Side-chain replacements in an antibody Fv against chemokine (C-C motif) ligand 33

The target is chemokine (C-C motif) ligand 33, duplicate 3 precursor, from Cypriniformes: MRASSVFLLLGLTVLMAWTSEAQPAIPEPCCFNFIDFPIPANKVVSAVRTVSRCAVKGIVVTTPRTQFCVKPDEDWIKPIMEKQQ

The starting Fv, with VH and VL each numbered sequentially, is: VH: EVQLVQSGAEVKKPGESLKISCKGSGYTFINYGIGWVRQMPGKGLEWMGIIHIEGSFIRYSPSFQGQVTISADKSITTAYLQWSSLKASDTAMYYCARHDVLDGLDYWGQGTLVTVSS VL: DIVMTQTPLSSPVTLGQPASISCRSSQSLLDFGGRNRLSWLQQRPGQPPRLLIYDASNRFSGVPDRFSGSGAGTDFTLKISRVEAEDVGVYYCMQLQKSPLTFGGGTKVEIK

Backbone model:
């Protein structure tokens, strides 16, 4: 009981500390590797430019099952970005 | 039912041209790509390239860039693989497969055997 | 190019016994969204390849549950829990992370 009680208190303290300091300003992810295949428009849930503080410009494309990094100068991404604006 | 039906076997001589076809059915053709895969006799699989149909965007494997032409005709739901001048080393089985950016090469054609010999 | 290495080259198996095939990639296949971009294909004698497993562990439509995939990053495994006569053929792993798409060298499964 004493060992379990100490473990529970330490576990709670760590959890609270983690949640109180857990990325309150979560940095938007930056892209470092890019796909080189087109994504059909009907698979795109969203396409969002990475923030300007990222070292390399990218577009995060969300699909129903995963996310991809796409270069902004790809010919196929332009119509997708225009449709969202 | 998704199906990819390829054109029949070909026997050719070096230097001749060839265009083989892959007709898709049972799905919305423009929502996917068509990839081409070579299998040399007794060997494994080699990816040649892909066409994404909607915008006719093409990506070639570097090993096949300039060696073949990939194209499609949306109106008849057909993709093509084409050589301007065949070599004996082009003798192989050629598969088309539907490319889903999420699932990969999910449905495959039956193959087209190309034999190039003097 | 991402190099895919399969072992073994040949896997003779007693009917009804398990088989295990390994695939190793030269680079991580984990994508931006946290998925492992690895597929397993089956090619029965005289037939085209067919998709068995996508995203390392998900069975494709119509694939029996005796096939399972596992692994992450650079190391992946295909298992057949109870080999049947129809499972004879060559199995390939394929990465979908980066162009060009690349395949393992293949593993022949046969009944001994």
């Amino acid at each position: 009981m004493r060992a379990s009680s100490v473990f529970l208190l330490l576990g709670l303290t760590v959890l609270m500390a983690w949640t109180s300091e857990a990325q309150p300003a979560i940095p938007e992810p930056c892209c470092f590797n890019f796909i080189d295949f087109p994504i059909p428009a009907n698979k795109v849930v969203s396409a969002v430019r990475t923030v300007s503080r990222c070292a390399v410009k990218g577009i995060v494309v969300t699909t129903p099952r995963t996310q991809f990094c796409v270069k902004p100068d790809e010919d196929w991404i332009k119509p997708i970005m225009e449709k969202q604006q | 039912e998704v199906q990819l039906v390829q054109s029949g076997a070909e026997v050719k001589k070096p230097g001749e041209s060839l265009k083989i076809s892959c007709k898709g059915s049972g799905y919305t053709f423009i929502n996917y790509g068509i990839g081409w895969v070579r299998q040399m006799p007794g060997k494994g699989l080699e990816w040649m390239g892909i066409i994404h149909i909607e915008g006719s965007f093409i990506r070639y494997s570097p090993s096949f860039q300039g060696q073949v032409t990939i194209s499609a005709d949306k109106s008849i739901t057909t993709a093509y693989l084409q050589w301007s001048s065949l070599k004996a080393s082009d003798t192989a089985m050629y598969y088309c497969a539907r490319h889903d950016v999420l699932d990969g090469l999910d449905y495959w054609g039956q193959g087209t055997l190309v034999t190039v010999s003097s | 190019d991402i190099v895919m290495t399969q072992t073994p080259l040949s896997s003779p198996v007693t009917l009804g016994q398990p088989a295990s095939i390994s695939c190793r990639s030269s680079q991580s296949l984990l994508d931006f969204g946290g998925r492992n971009r690895l597929s397993w294909l089956q090619q029965r004698p005289g037939q085209p390849p067919r998709l068995l497993i996508y995203d390392a562990s998900n069975r494709f439509s119509g694939v029996p549950d005796r096939f399972s995939g596992s692994g992450a990053g650079t190391d992946f495994t295909l298992k057949i829990s109870r080999v049947e006569a129809e499972d004879v053929g060559v199995y390939y792993c394929m990465q979908l992370q980066k162009s060009p798409l690349t395949f393992g060298g293949g593993t022949k499964v046969e009944i001994k």

All structures and binding outcomes here are computed predictions, and none has been checked by experiment.

The first candidate combines VH R59H with VL G33Y and is a much poorer predicted binder than the start. In the starting design, VH Arg59 hydrogen-bonds to the backbone of target Asp36, rests on Pro38 and forms salt bridges with Glu74 and Asp75. VL Gly33 makes a backbone-to-backbone hydrogen bond with target Gln67, a close approach that may leave little room for a ring. The candidate cannot be placed reliably on the target, so its contacts are unknown and neither replacement can be singled out. The start remains the template, meaning the best design so far, on which each candidate is built.

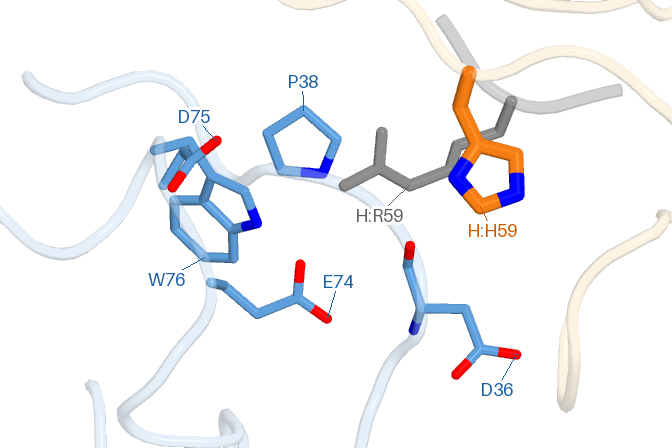
VH R59H near target Asp36, Pro38, Glu74, Asp75 and Trp76, with the old side chain gray, the new one orange and target residues blue. These views use one predicted model apiece and draw its polar contacts as dashes; a bond that most other predictions lack is treated as absent in the text.

VL R35K gives a much better predicted binder. The arginine lies against target Arg65 and Thr66 and hydrogen-bonds to the Arg65 backbone, whereas the lysine touches only Thr66. Elsewhere, VL Phe32 gains contact with target Phe68, and VH His52 loses target Pro40. Since the replacement keeps its positive charge, the benefit may come from moving that charge away from the similarly charged target Arg65. This candidate becomes the template.

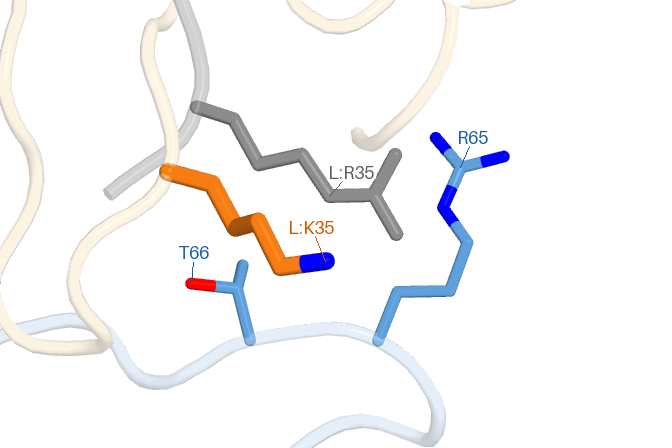
VL R35K beside target Arg65 and Thr66.

With VH N31D, predicted binding is essentially unchanged. The asparagine in CDR-H1 sits against target Asn42, and the aspartate keeps that contact while adding a hydrogen bond. Polar groups give up bonds to water when they pair with each other, which may explain why the extra bond brings no clear gain. The template keeps VH Asn31.

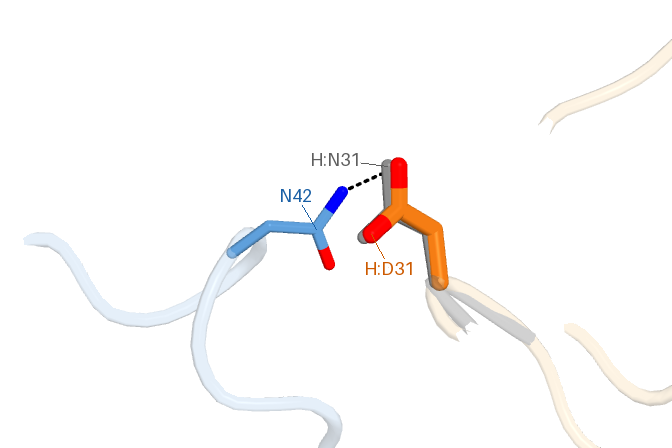
VH N31D next to target Asn42.

The next candidate, VH G55Y, is a better predicted binder. Glycine at this CDR-H2 position has no consistent contact with the target. Tyrosine reaches target Pro38 and Trp76 and hydrogen-bonds to the backbone of Ile39 and Ala41. Covering this largely nonpolar patch appears to outweigh the loss of the VH Phe57 contact with target Asp75 and the VH Arg59 salt bridge with target Glu74. VH Tyr55 joins the template.

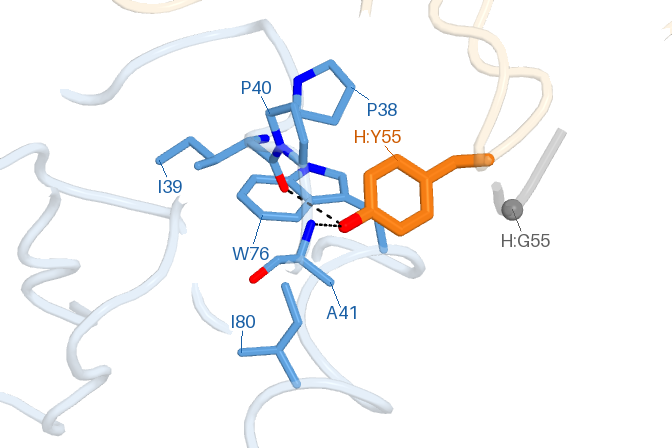
VH G55Y among target Pro38, Ile39, Pro40, Ala41, Trp76 and Ile80.

Making VL D55E and VL S99E together yields a better predicted binder. In CDR-L2, the longer Glu55 preserves the salt bridge with target Arg65. In CDR-L3, Glu99 keeps a backbone hydrogen bond to target Asp36, gives up the serine's additional bond to it, and settles against target Phe37. VL Arg37 also no longer sits close to the like charge of target Arg65, although VH Val101 loses target Ile39 and Phe68. Added packing and reduced repulsion could both help, but this candidate cannot separate the replacements. Both are carried forward.

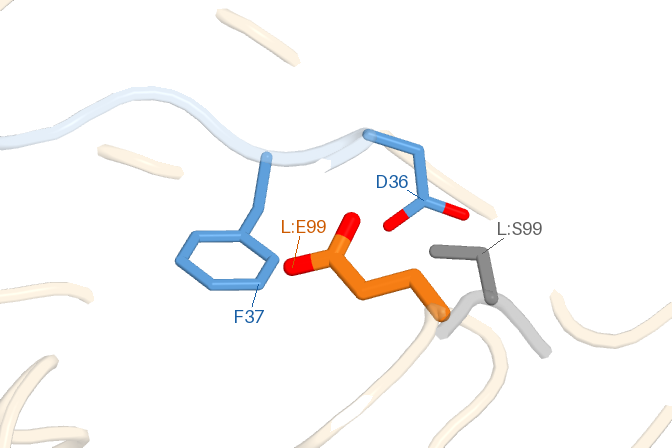
VL S99E with target Asp36 and Phe37.

VH H52V makes a poorer predicted binder. Histidine and valine both touch target Pro38 from CDR-H2. Farther away, VH Leu102 loses target Lys43, while VH Val101 gains target Ile39 and VL Glu99 leans on target Asp36. These mixed shifts do not clearly explain the result, though a flat ring may fit against proline better than a short, branched side chain. The template is unchanged.

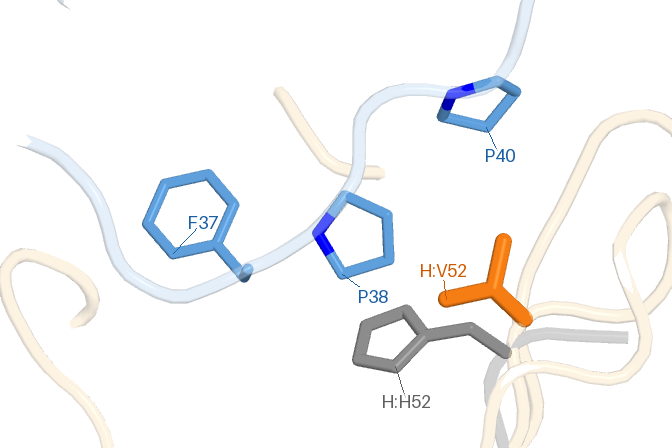
VH H52V near target Phe37, Pro38 and Pro40.

The pair VH D100R and VH L102G produces a much poorer predicted binder. In the template's CDR-H3, Asp100 forms a salt bridge with target Lys43, while VH Leu102 nestles among target Lys43, Thr63, Arg65 and Phe68 and bonds to Arg65 through its backbone. The candidate sits on the target differently, with VH Arg100 finding no lasting partner and VH Gly102 just grazing target Asn33. Reversing a charge and removing a hydrophobic anchor could each destabilize the original arrangement. Neither replacement is kept.

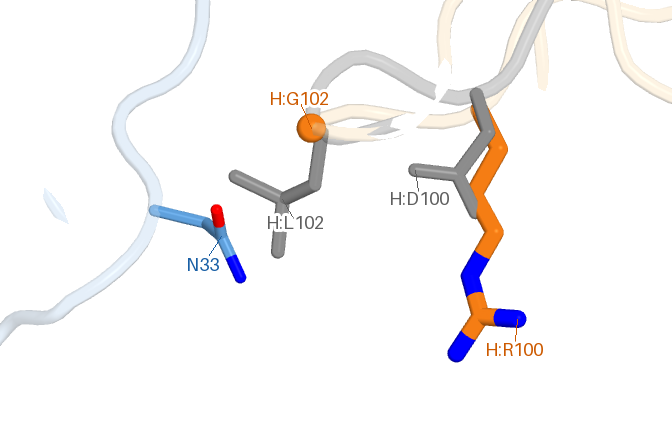
VH L102G and VH D100R with target Asn33, the old binder overlaid on the new pose.

VH Y55F leaves predicted binding about level with the template. Without the hydroxyl, the hydrogen bonds to the backbone of target Ile39 and Ala41 disappear, but the ring still covers Pro38, Ile39 and Trp76 and now meets Pro40. This suggests that the advantage over glycine comes mainly from aromatic packing. The template retains tyrosine.

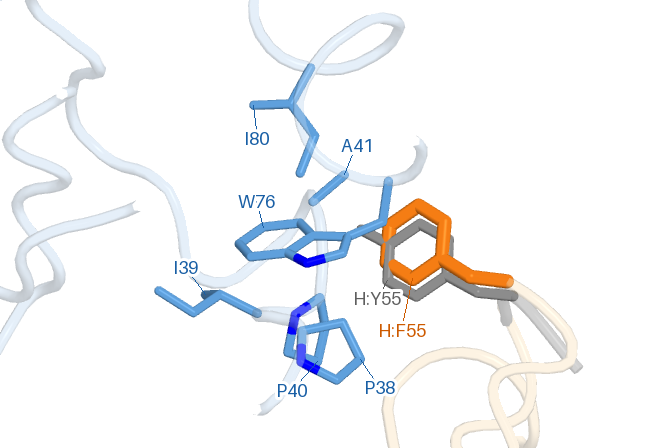
VH Y55F among target Pro38, Ile39, Pro40, Ala41, Trp76 and Ile80.

A candidate carrying VH D103Q and VL F32I is a much poorer predicted binder. VH Asp103 pairs with target Arg65, whereas the neutral glutamine holds no stable contact. VL Ile32 keeps the phenylalanine's contacts with target Val60, Gln67, Phe68 and Cys69 but misses Pro29. VH Leu102 also loses target Lys43 and its backbone bond to Arg65, VL Gly33 loses its bond to target Gln67, and VL Lys35 comes near the positive charge of target Arg65. The whole region seems to loosen, though either replacement could be responsible. Both are dropped.

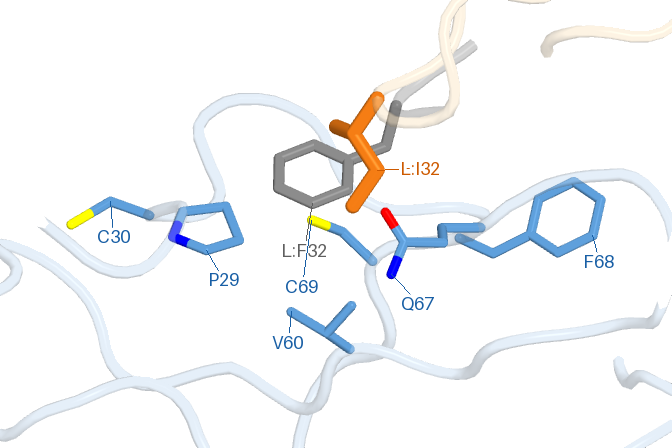
VL F32I with target Pro29, Cys30, Val60, Gln67, Phe68 and Cys69.

Combining VH Y55F with VL E99S gives a poorer predicted binder. VH Phe55 again keeps the ring contacts without the hydroxyl's bonds. VL Ser99 retains the backbone bond to target Asp36 and touches both Asp36 and Phe37. Target Phe37 gains VH Trp47, Ile50 and Phe57 as neighbors but loses VH Val101, and VL Arg37 leaves target Phe68. Because VH Y55F alone makes little difference, the decline points to the loss of VL Glu99, at least alongside VH Phe55, although the contacts offer no simple reason. The template stands.

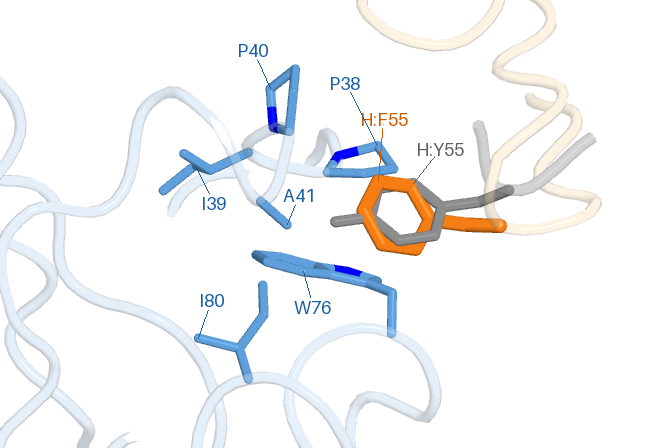
VH Y55F beside target Pro38, Ile39, Pro40, Ala41, Trp76 and Ile80.

VL F32Y is neither a better nor a poorer predicted binder. The CDR-L1 ring stays against target Val60, Gln67, Phe68 and Cys69, exchanging contact with Pro29 for a hydrogen bond to the Cys30 backbone. Either aromatic residue appears to suit this surface, and the template keeps phenylalanine.

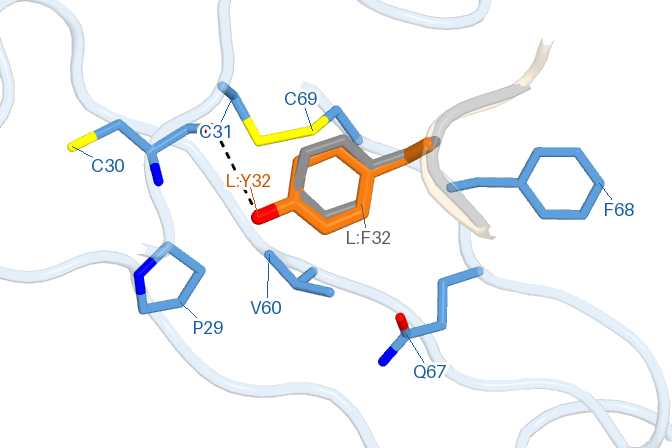
VL F32Y with target Pro29, Cys30, Cys31, Val60, Gln67, Phe68 and Cys69.

After VH F57Y, predicted binding is again much the same. Both rings rest on target Pro38 from CDR-H2, and the tyrosine adds a hydrogen bond to the backbone of target Asp36. The new bond may only repay the cost of taking the hydroxyl out of water. The replacement is not carried forward.

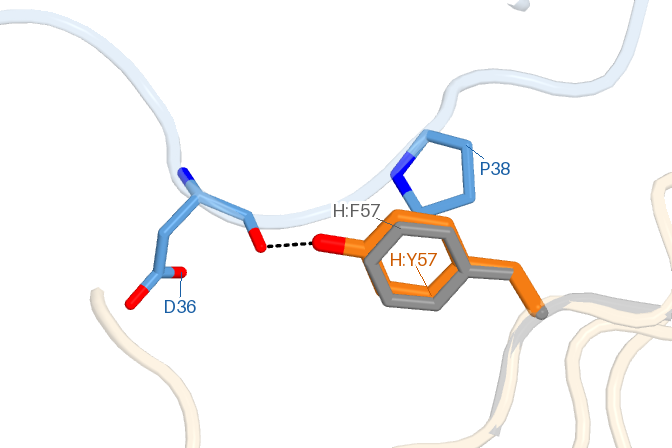
VH F57Y next to target Asp36 and Pro38.

VH D100W results in a poorer predicted binder. The aspartate's salt bridge with target Lys43 gives way to broad tryptophan contact with Ile39, Pro40, Lys43 and Thr63. Among the surrounding shifts, VH Tyr32 gains target Lys43 as VH Leu102 loses it, and VH Arg59 loses a salt bridge it makes with target Asp36 in the template. A complementary charge seems to be worth more here than a large nonpolar surface, so VH Asp100 stays.

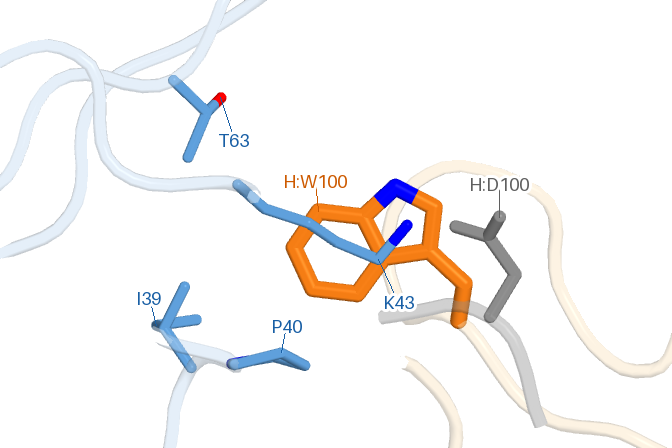
VH D100W among target Ile39, Pro40, Lys43 and Thr63.

Together, VL G33N and VL Y54H make a poorer predicted binder. VL Asn33 touches target Gln67 but lacks the glycine's backbone hydrogen bond to it. At framework position 54, histidine hydrogen-bonds to target Arg65 where tyrosine lies against it. VL Phe32, VL Lys35 and VH Leu102 lose target Phe68, Thr66 and Lys43, respectively. Glycine may allow CDR-L1 a shape that fits the target strand, which would agree with the first candidate, but it is never replaced alone. The template keeps both original residues.

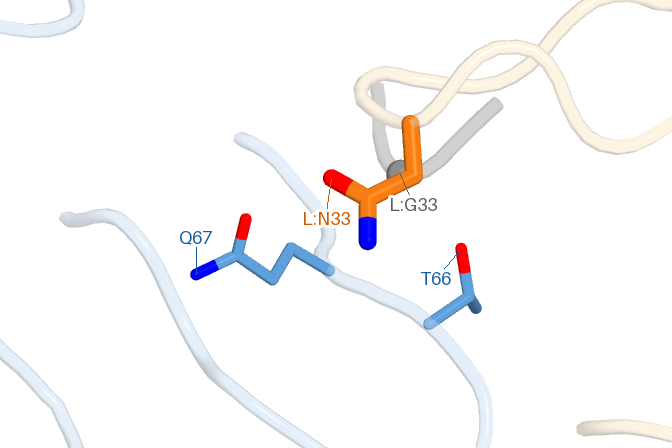
VL G33N beside target Thr66 and Gln67.

The candidate with VH R59E and VL L96E is on a par with the template as a predicted binder. VH Arg59 has a salt bridge and a hydrogen bond with target Asp36, while the glutamate has no regular partner. VL position 96 only brushes target Phe37 with either residue. VL Phe32 gains target Cys30, and VL Arg37 loses target Phe68. The arginine's bonds thus look dispensable in this template, which casts more suspicion on VL G33Y in the first candidate. Neither replacement is adopted.

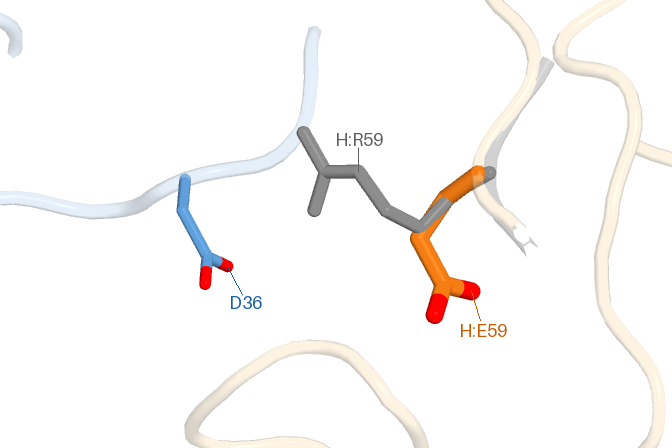
VH R59E near target Asp36.

VL L96M makes no appreciable difference to predicted binding. Methionine, like leucine, has only glancing contact with target Phe37, and the VH Arg59 salt bridge with target Asp36 disappears at no evident cost. This CDR-L3 position probably tolerates varied chemistry because it hardly engages the target. The template keeps leucine.

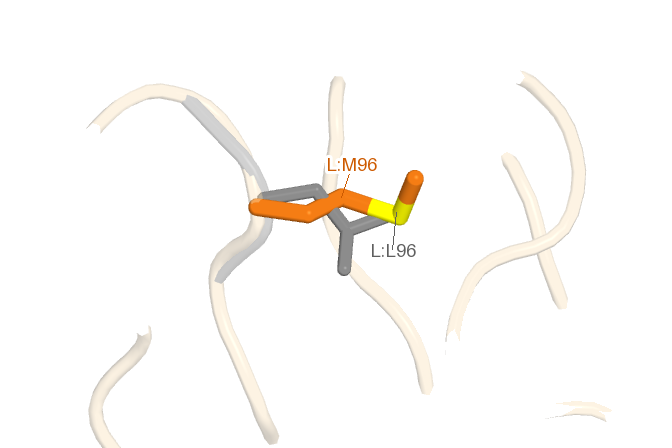
VL L96M, with no target residue close enough to be drawn.

The best design overall carries VH G55Y with VL R35K, D55E and S99E, and is a much better predicted binder than the start, with a confidently modelled interface. Its sequence is: VH: EVQLVQSGAEVKKPGESLKISCKGSGYTFINYGIGWVRQMPGKGLEWMGIIHIEYSFIRYSPSFQGQVTISADKSITTAYLQWSSLKASDTAMYYCARHDVLDGLDYWGQGTLVTVSS VL: DIVMTQTPLSSPVTLGQPASISCRSSQSLLDFGGKNRLSWLQQRPGQPPRLLIYEASNRFSGVPDRFSGSGAGTDFTLKISRVEAEDVGVYYCMQLQKEPLTFGGGTKVEIK

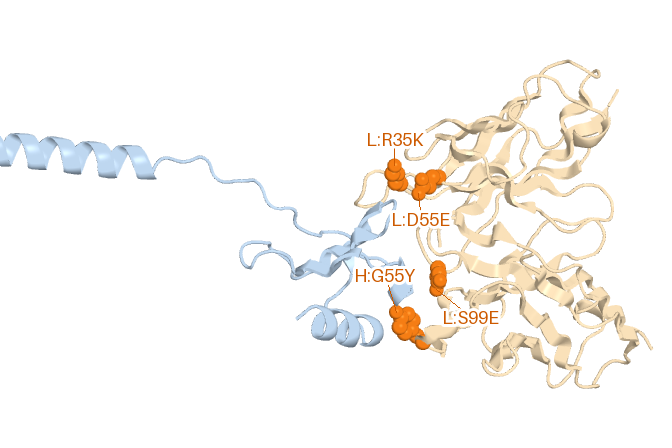
The final complex, with the target pale blue, the binder pale orange and side chains that differ from the start as orange spheres.

Against this target, the predictions favor acidic partners for its basic residues: VH Asp100 for target Lys43, and VH Asp103 and VL Glu55 for target Arg65, with hydrophobic VH Leu102 lying against both. Nearby, lysine is strongly preferred to arginine at VL 35. They also favor an aromatic ring, either tyrosine or phenylalanine, at VH 55 over target Pro38, Ile39 and Trp76, at VH 57 against target Pro38, and at VL 32 over target Val60 and Gln67 to Cys69. Histidine does better than valine at VH 52. Glutamate at VL 99 and glycine at VL 33 appear worth keeping, although that evidence, as for VH 102, VH 103 and VL 55, comes from paired replacements.

The predictions argue against crowding target Arg65 with positive charge, trading the Lys43 salt bridge for bulk, or disturbing the backbone pairing with target Gln67. Extra hydrogen bonds from VH 31, VH 57 or VL 32 bring no clear predicted gain, while VH 59 and VL 96 appear to leave room for variation.